User: What is the target, and where does the binder sit?

Model: The target is SixA, a bacterial phosphohistidine phosphatase. The site lies mainly along its C-terminal strands and tail, with neighbouring helices and loops. All structures and binding effects here come from computation, and none is an experimental finding.

User: The target sequence is MQHGLAVDKAEDPERPLSEVGIHQTKKIANILLKSKIPISAIFHSGKLRAAQTADIVARTKNLDAATMIEGLSPNDEVTLLSQNLDTCHALYVGHLPHLEKLASYLLSGKVDVSVVKFQNSGVLCLEKEVDQYLIRWLLIQELTVYK

The starting design, a three-helix minibinder of 71 residues, is MSVKELLKIQLKKHLKIIKKLLKIPKDKSPKTIKRYKKSFKRNQEFLKKVTNSNEKDIDKIYEEYLKQLSQ

Here is the predicted structure of the unmutated complex.
């Protein structure tokens, strides 16, 4: 999941979620709830915008608080997280360009192939089958305009 | 934007990604290839259903799409 839309650094150096980012994240979290998508753990980068996004999903799904982990920062190497994806039904809240590179790496074996483009509050679901990842579904930001 | 348009955008994006992944030269198991082909067929059939729907059926189709995500 990419974090929700954040305010500009010039507006707030901590870059919290904007009002729009909160609204869009709540809409996506409600889709995750209504669809009965299994989520057992939520991880984030520790950046405020990612932590706030993860907290909205955790509260909506009535889950335990999200956990900060290494390897979800915007410019982290994809191999750090890709070697530690053993948690079943985990949601990872991260950033660009890292999430797009990670998805490309898991799906194609290459970091610089544009396979999936993320949007703020967008969610990509991958399934690991033996040693291979495949796309199960994606949720686009445009779905946030539906009630 | 209508529910019909939202679902069409969603399904078309997913179909495009599967098509791209099937063309990328990476060793895929026969089981993985079969799953991509099955997912492509299922999403293509659902896109036809959405395209041929009328407004009174579209909310039911949206609920069916959401239910499919967890399966």
């Amino acid at each position: 999941m990419q974090h929700g839309l954040a305010v500009d650094k010039a507006e707030d150096p901590e870059r919290p979620l904007s009002e729009v980012g909160i609204h869009q994240t709540k809409k996506i979290a409600n889709i995750l709830l209504k669809s009965k998508i299994p989520i057992s753990a939520i991880f984030h980068s520790g950046k405020l915008r990612a932590a706030q996004t993860a907290d909205i999903v955790a509260r909506t799904k009535n889950l335990d608080a999200a956990t900060m982990i290494e390897g979800l920062s915007p410019n982290d190497e994809v191999t750090l997280l890709s070697q530690n994806l053993d948690t079943c039904h985990a949601l990872y809240v991260g950033h660009l360009p890292h999430l797009e590179k990670l998805a490309s790496y898991l799906l194609s074996g290459k970091v610089d192939v544009s396979v999936v483009k993320f949007q703020n509050s967008g969610v990509l679901c991958l399934e690991k089958e033996v040693d291979q990842y495949l796309i199960r579904w994606l949720l686009i930001q445009e779905l946030t305009v539906y009630k | 934007m209508s529910v019909k348009e939202l679902l069409k955008i969603q399904l078309k994006k997913h179909l495009k990604i599967i098509k791209k992944l099937l063309k990328i030269p990476k060793d895929k198991s026969p089981k993985t290839i079969k799953r991509y082909k099955k997912s492509f067929k299922r999403n293509q059939e659902f896109l036809k259903k959405v395209t041929n729907s009328n407004e009174k059926d579209i909310d039911k189709i949206y609920e069916e799409y959401l239910k499919q995500l967890s399966q």

What does p.Gln68Arg do? Binder Gln68, in helix 3, has no steady target contact.

Model: This edit is expected to enhance affinity, so the variant becomes the parent. Arg68 has no steady target contact either, leaving the gain unexplained.

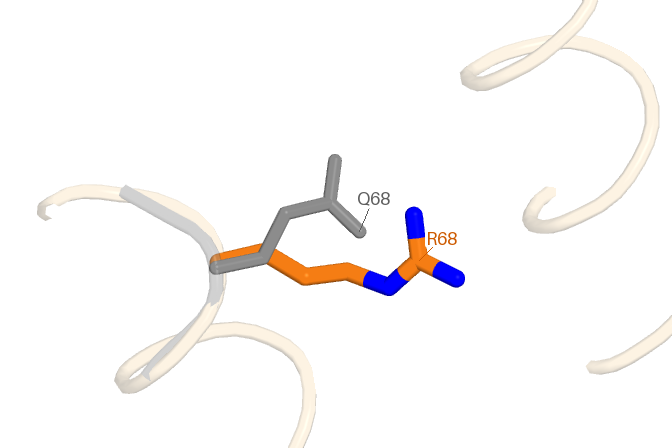
The p.Gln68Arg edit, with no target residue near enough to draw; close-ups show old side chains in gray, new ones in orange and target residues in blue. Only one of the repeated predictions is pictured each time, with dashes for its possible hydrogen bonds; the text follows the consensus of the predictions, so the two can differ.

User: What about p.Lys31Glu with p.Leu66Gln? Lys31, in helix 2, forms a salt bridge with target Glu129, while Leu66, in helix 3, grazes target Ile31, Lys34 and Ser35.

Model: A large reduction in affinity is expected, and the parent stays. Gln66 rests on target Ser35, but Glu31 has no steady contact, and binder Asp27 and Thr32 lose hydrogen bonds to target Gln132. Placing an acid near another acid is a plausible cause, though neither edit is isolated.

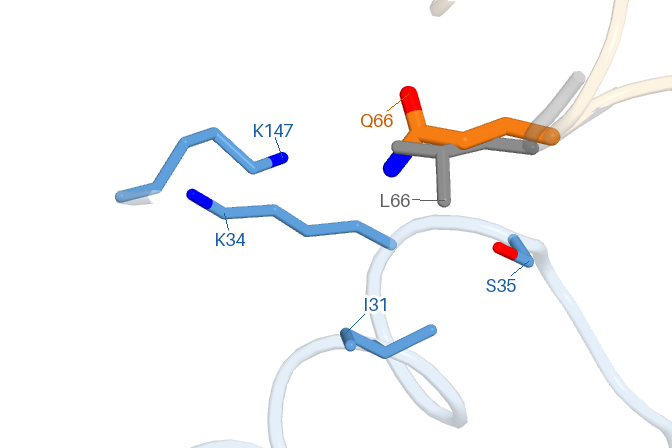
The p.Leu66Gln edit with target Ile31, Lys34, Ser35 and Lys147.

User: And p.Leu69Phe? Leu69, near the end of helix 3, lies against target Ser35, Ile37, Trp137 and Leu139, and its backbone hydrogen-bonds to Trp137.

Model: It is expected to reduce affinity and is dropped. Phe69 keeps those contacts except Ser35. Helix 3 gains contacts with target Leu143, while helix 1 loses some with target Ile140 and Val145. The larger ring may shift how the binder sits.

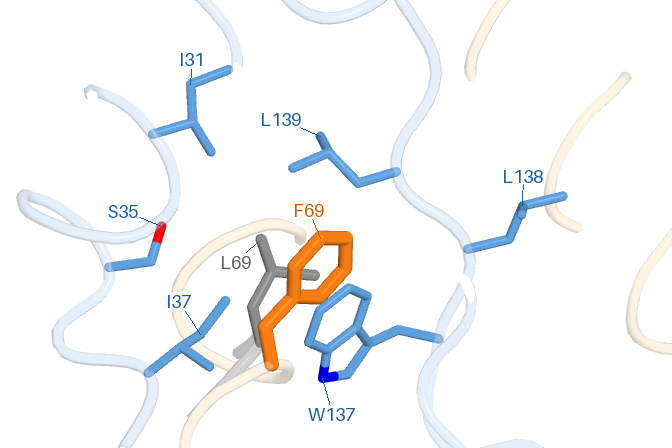
The p.Leu69Phe edit among target Ser35, Ile37, Trp137 and Leu139.

User: How do p.Ser29Leu and p.Tyr62Met fare together? Ser29, in the loop before helix 2, hydrogen-bonds to target Gln132 through side chain and backbone. Tyr62, in helix 3, leans on target Tyr146.

Model: Predicted affinity is about the same, so the parent stands. Leu29 keeps the backbone bond and touches target Val130 and Gln132, while Met62 still meets Tyr146. New packing may offset the lost side-chain bond.

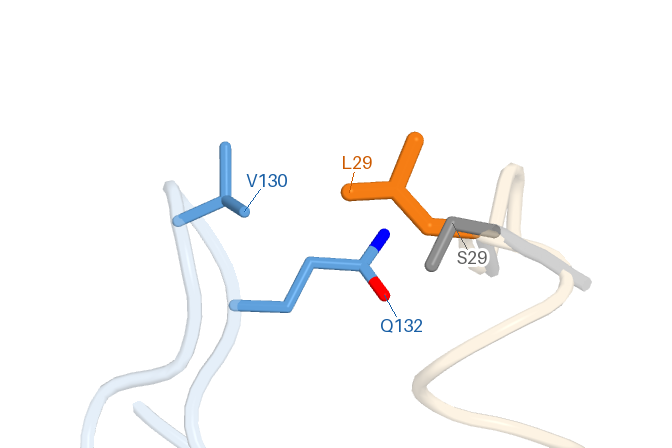
The p.Ser29Leu edit beside target Val130 and Gln132.

User: What happens with p.Ile9Lys? Ile9, in helix 1, sits against target Ile140.

Model: No real change in affinity is expected, and the edit is set aside. Lys9 still reaches Ile140 and adds a salt bridge to target Glu142, while binder Lys13 gains contact with target Leu138. Exposed salt bridges often yield little because water competes for both charges, which may apply here.

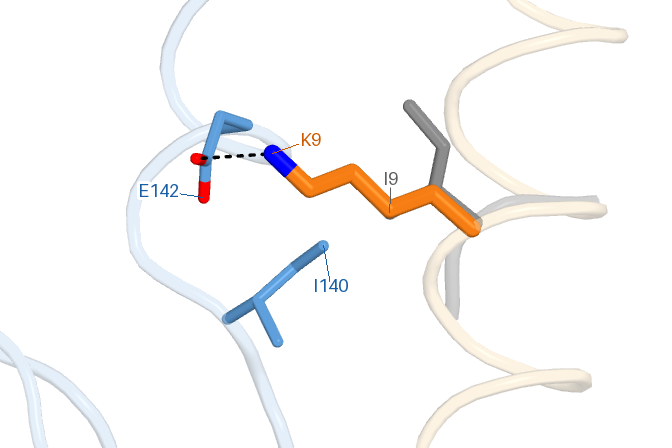
The p.Ile9Lys edit near target Ile140 and Glu142.

User: Suppose p.Ile9Lys comes with p.His14Met. Ile9 touches target Ile140, and His14, also in helix 1, touches target Ile135.

Model: The pair is expected to enhance affinity, and both edits enter the parent. Lys9 again pairs with target Glu142, and Met14 spans target Ile135 and Trp137, although binder Leu21 and Leu69 lose contact with target Ile135 and Ile37, respectively. Since p.Ile9Lys alone is neutral, the gain points to Met14, at least alongside Lys9. Its flexible, nonpolar chain probably suits this hydrophobic patch better than histidine does.

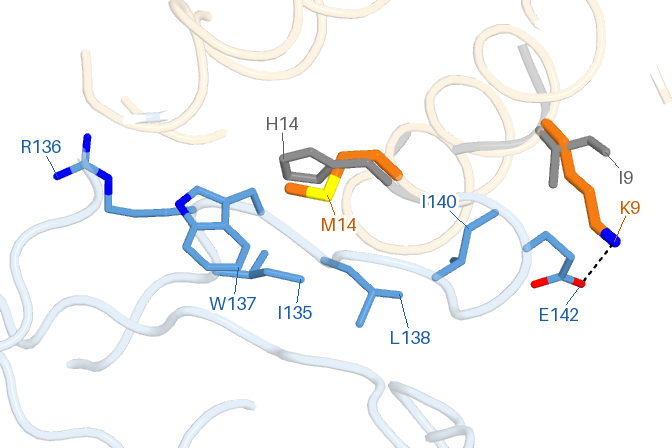
The p.His14Met and p.Ile9Lys edits with target Ile135, Trp137, Ile140 and Glu142.

User: What of p.Gln10Asn plus p.Tyr36His? Gln10, in helix 1, hydrogen-bonds to the target backbone at Leu138 and Ile140. Tyr36, in helix 2, covers target Leu134.

Model: Affinity is expected to hold steady, and neither is adopted. Asn10 makes the same hydrogen bonds and His36 still covers Leu134, so a shorter amide and a smaller ring seem able to do the same jobs.

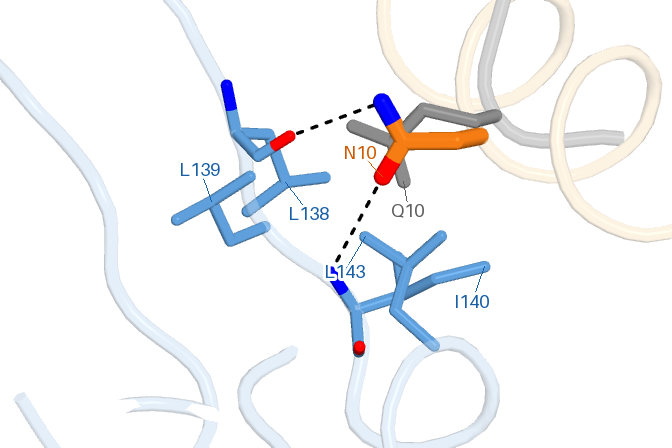
The p.Gln10Asn edit alongside target Leu138, Leu139, Ile140 and Leu143.

User: And p.Tyr36His with p.Ser70Gly? Besides Tyr36 on target Leu134, this involves Ser70, which ends helix 3 and hydrogen-bonds to the backbone of target Ser35.

Model: The parent is retained, with no appreciable affinity difference expected. His36 keeps its contact, while Gly70 only brushes target Ser35, Lys36 and Ile37. The serine's bond may be worth little.

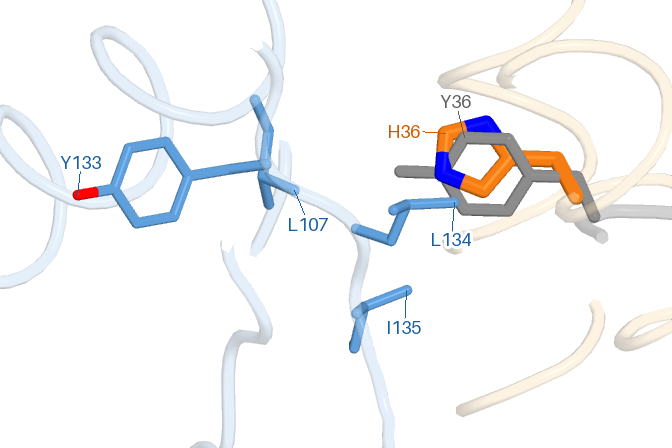
The p.Tyr36His edit with target Leu107, Tyr133, Leu134 and Ile135.

User: How about p.Tyr36Leu with p.Leu69Ile? Tyr36 meets target Leu134, and Leu69 meets target Ser35, Trp137 and Leu139.

Model: This variant is expected to reduce affinity sharply and is discarded. Leu36 hardly reaches Leu134. Ile69 keeps the leucine's contacts and adds target Ile37, but binder Asp27 and Ser29 lose their backbone bonds to target Gln132. Either the missing ring or isoleucine's different branching could be responsible.

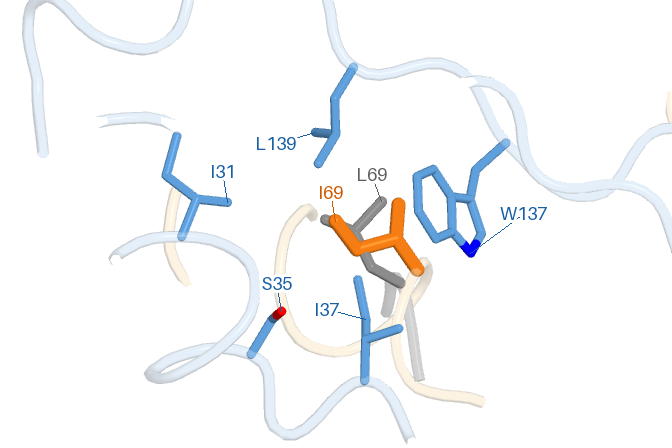
The p.Leu69Ile edit among target Ser35, Ile37, Trp137 and Leu139.

User: What does p.Asp27Arg do? Asp27, in the loop after helix 1, hydrogen-bonds to target Gln132 through its backbone.

Model: Reversing this charge is expected to leave affinity much as it is, so the parent stays. Arg27 makes the same backbone bond, which probably explains why the side chain matters little.

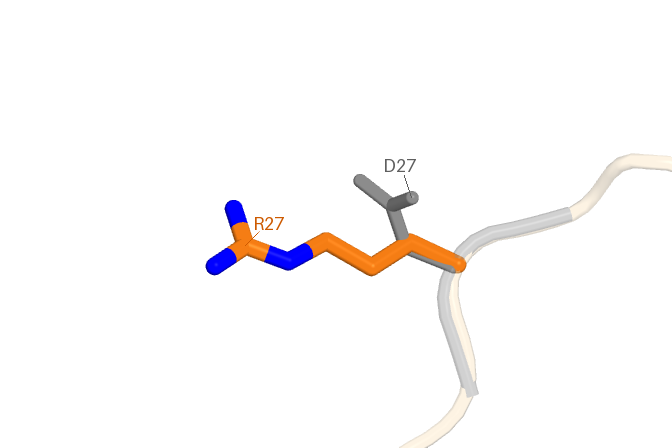
The p.Asp27Arg edit, with no target residue close enough to be drawn.

User: And p.Gln10Asn alone, where Gln10 bonds to the backbone of target Leu138 and Ile140?

Model: The expected effect on affinity is negligible, and Gln10 remains. Asn10 preserves both bonds and the packing against Ile140, suggesting that the amide matters more than its reach.

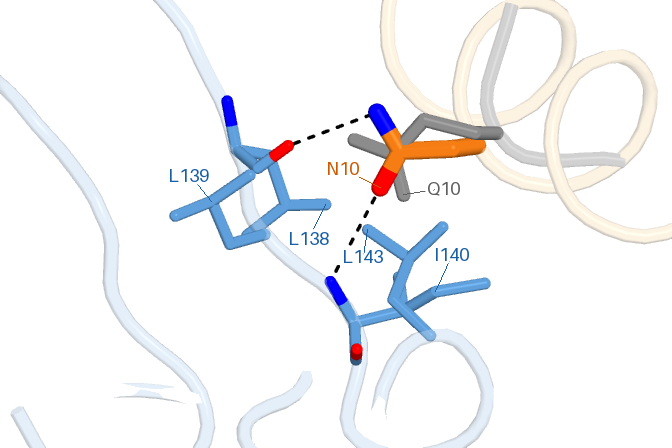
The p.Gln10Asn edit beside target Leu138 and Ile140.

User: What about p.Val3Leu with p.Ser70Gly? Val3, early in helix 1, touches target Tyr146, and Ser70 bonds to target Ser35.

Model: Predicted affinity hardly moves, and neither is kept. Leu3 stays on Tyr146 and Gly70 gives up the bond. Binder Gln10 and Tyr62 gain contacts with target Leu143, while Lys9 and Lys13 lose theirs with target Ile140, so the shifts may cancel.

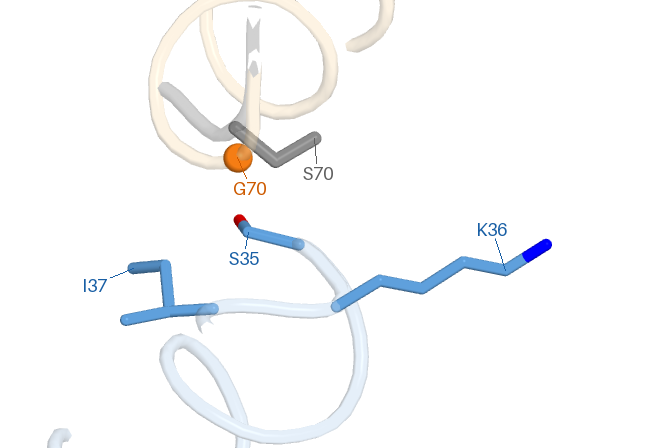
The p.Ser70Gly edit near target Ser35, Lys36 and Ile37.

User: Does p.Gln10Asn with p.Lys20Arg change anything? Gln10 bonds to the target backbone at Leu138 and Ile140, and Lys20, in helix 1, does so at Ser114.

Model: Affinity is expected to match that of the parent, which stays. Both new residues retain those bonds. Arginine, like lysine, is a long hydrogen-bond donor and seems an adequate substitute.

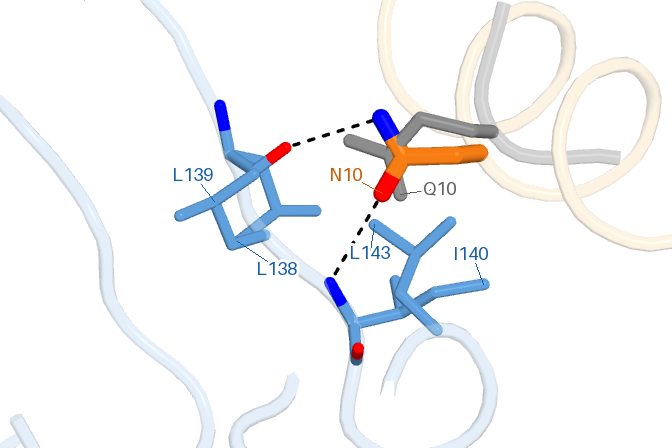
The p.Gln10Asn edit with target Leu138, Leu139, Ile140 and Leu143.

User: And p.Leu69Val, replacing the leucine against target Ser35, Trp137 and Leu139?

Model: On its own, this edit is expected to reduce affinity greatly, so Leu69 is kept. Val69 retains Trp137, Leu139 and the backbone bond, trading target Ser35 for Ile37. That modest change hardly explains the loss. Valine and isoleucine both branch next to the backbone and favor helices less, while phenylalanine is bulkier, so leucine's particular shape may be what fits.

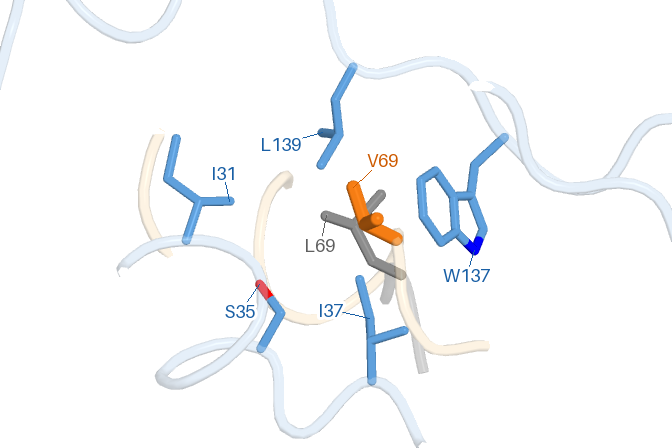
The p.Leu69Val edit among target Ser35, Ile37, Trp137 and Leu139.

User: What does p.Val3Leu do alone, given Val3's contact with target Tyr146?

Model: It is expected to be neutral for affinity and is not carried forward. Leu3 touches the same tyrosine, and its extra carbon apparently finds nothing new.

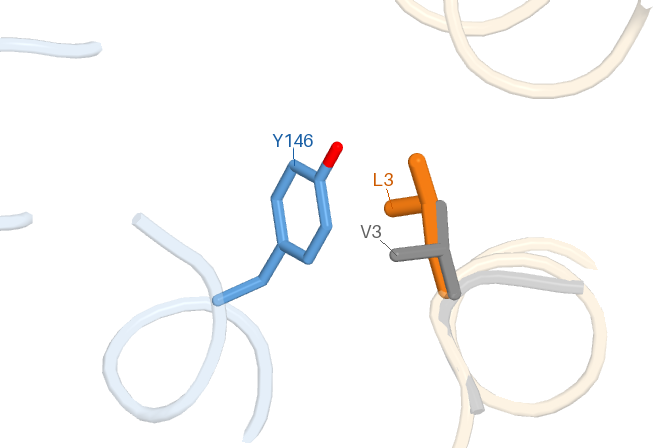
The p.Val3Leu edit next to target Tyr146.

User: How do p.Lys9Phe and p.Ser70Tyr fare? Lys9 contacts target Ile140 and Glu142, and Ser70 bonds to target Ser35.

Model: Together they are expected to reduce affinity, so the parent stands. Phe9 keeps Ile140 without the salt bridge, and Tyr70 swaps its hydrogen bond for contact with target Pro38. Earlier variants do without either bond at little predicted cost, so added bulk is a likelier cause, though at which position is unclear.

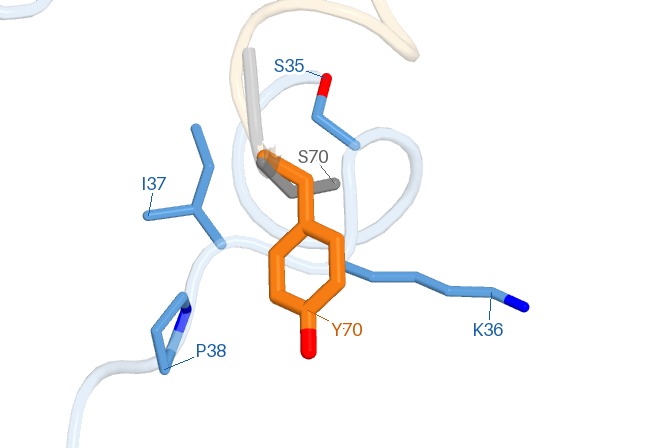
The p.Ser70Tyr edit with target Ser35, Lys36, Ile37 and Pro38.

User: And p.Ser70Gly by itself, replacing the serine bonded to target Ser35?

Model: Little difference in affinity is expected, and Ser70 stays. Gly70 merely skims the target, supporting the idea that this bond is dispensable.

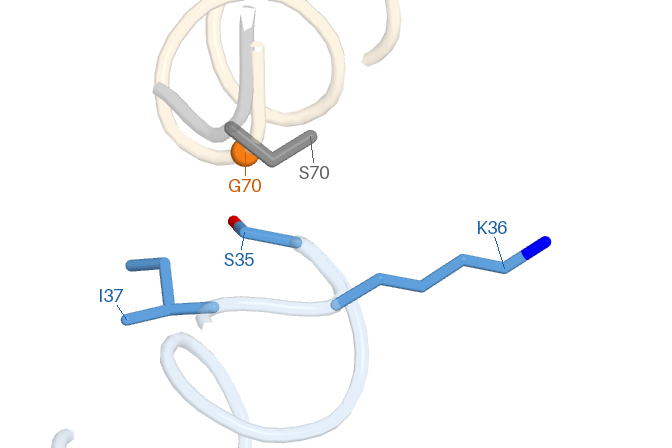
The p.Ser70Gly edit beside target Ser35, Lys36 and Ile37.

User: What about p.Val3Tyr with p.Tyr65Trp? Val3 rests on target Tyr146, while Tyr65, in helix 3, has only glancing contact with target Leu138 and Leu139.

Model: This combination is expected to enhance affinity and becomes the parent. Tyr3 lies against target Tyr146 and Lys147 and hydrogen-bonds to the Lys147 backbone. Trp65 settles onto target Leu139 and Leu143. Both larger side chains plausibly cover surface that was out of reach, but their contributions cannot be separated.

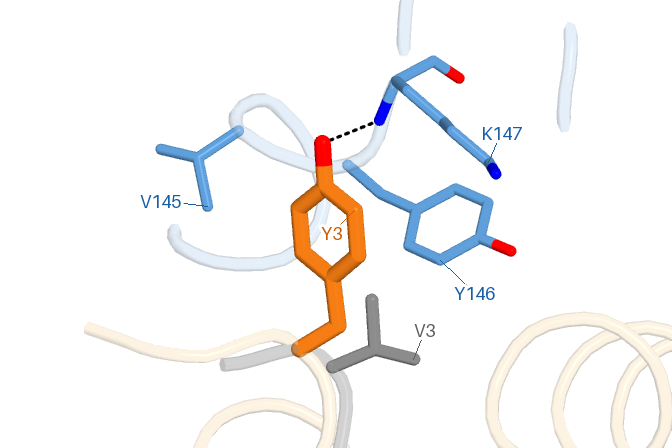
The p.Val3Tyr edit with target Val145, Tyr146 and Lys147.

User: And p.Lys28His with p.Leu69Phe? Lys28, in the loop, scarcely touches target Gln132, and Leu69 contacts target Ser35 and Trp137.

Model: The pair is expected to reduce affinity substantially, and the parent is retained. His28 remains marginal. Phe69 lies against target Arg136 and Trp137 but loses its backbone hydrogen bond, and binder Tyr3 loses its bond to target Lys147. The earlier phenylalanine result makes Phe69 the likelier cause, though His28 may contribute.

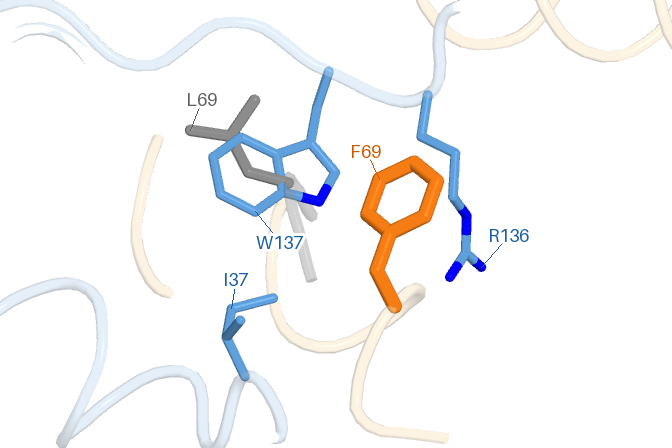
The p.Leu69Phe edit with target Ile37, Arg136 and Trp137, the old binder overlaid on the new pose.

User: Which design is best overall?

Model: The one carrying p.Val3Tyr, p.Ile9Lys, p.His14Met, p.Tyr65Trp and p.Gln68Arg. It is expected to have much higher affinity than the start, and its interface is confidently predicted.

Its sequence is MSYKELLKKQLKKMLKIIKKLLKIPKDKSPKTIKRYKKSFKRNQEFLKKVTNSNEKDIDKIYEEWLKRLSQ

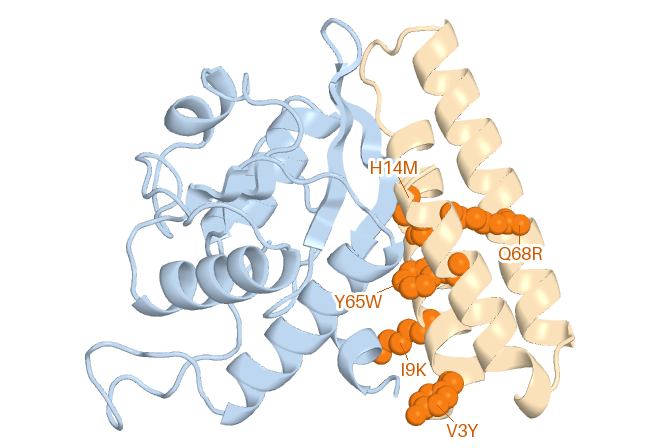
The final complex, with the target pale blue, the binder pale orange and side chains differing from the start as orange spheres.

User: What does this target want from a binder?

Model: The predictions favor nonpolar coverage of target Ile135, Trp137, Leu139 and Leu143, supplied by binder Met14, Leu69 and Trp65, with Tyr3 on the target's tail. Tyr3 and Trp65 are supported only as a pair, and Arg68 helps for no evident reason.

Around that core, they favor keeping an amide at binder position 10 and a long donor at 20 for the target backbone, a ring at 36 over target Leu134, and Lys31 facing target Glu129, though the last two rest on paired edits. Binder positions 9, 27 and 70 accept some substitutions.

Above all, they argue against replacing binder Leu69 with valine or phenylalanine, and probably isoleucine. More tentatively, they disfavor an acid at binder position 31 and bulky rings at 9 and 70 together.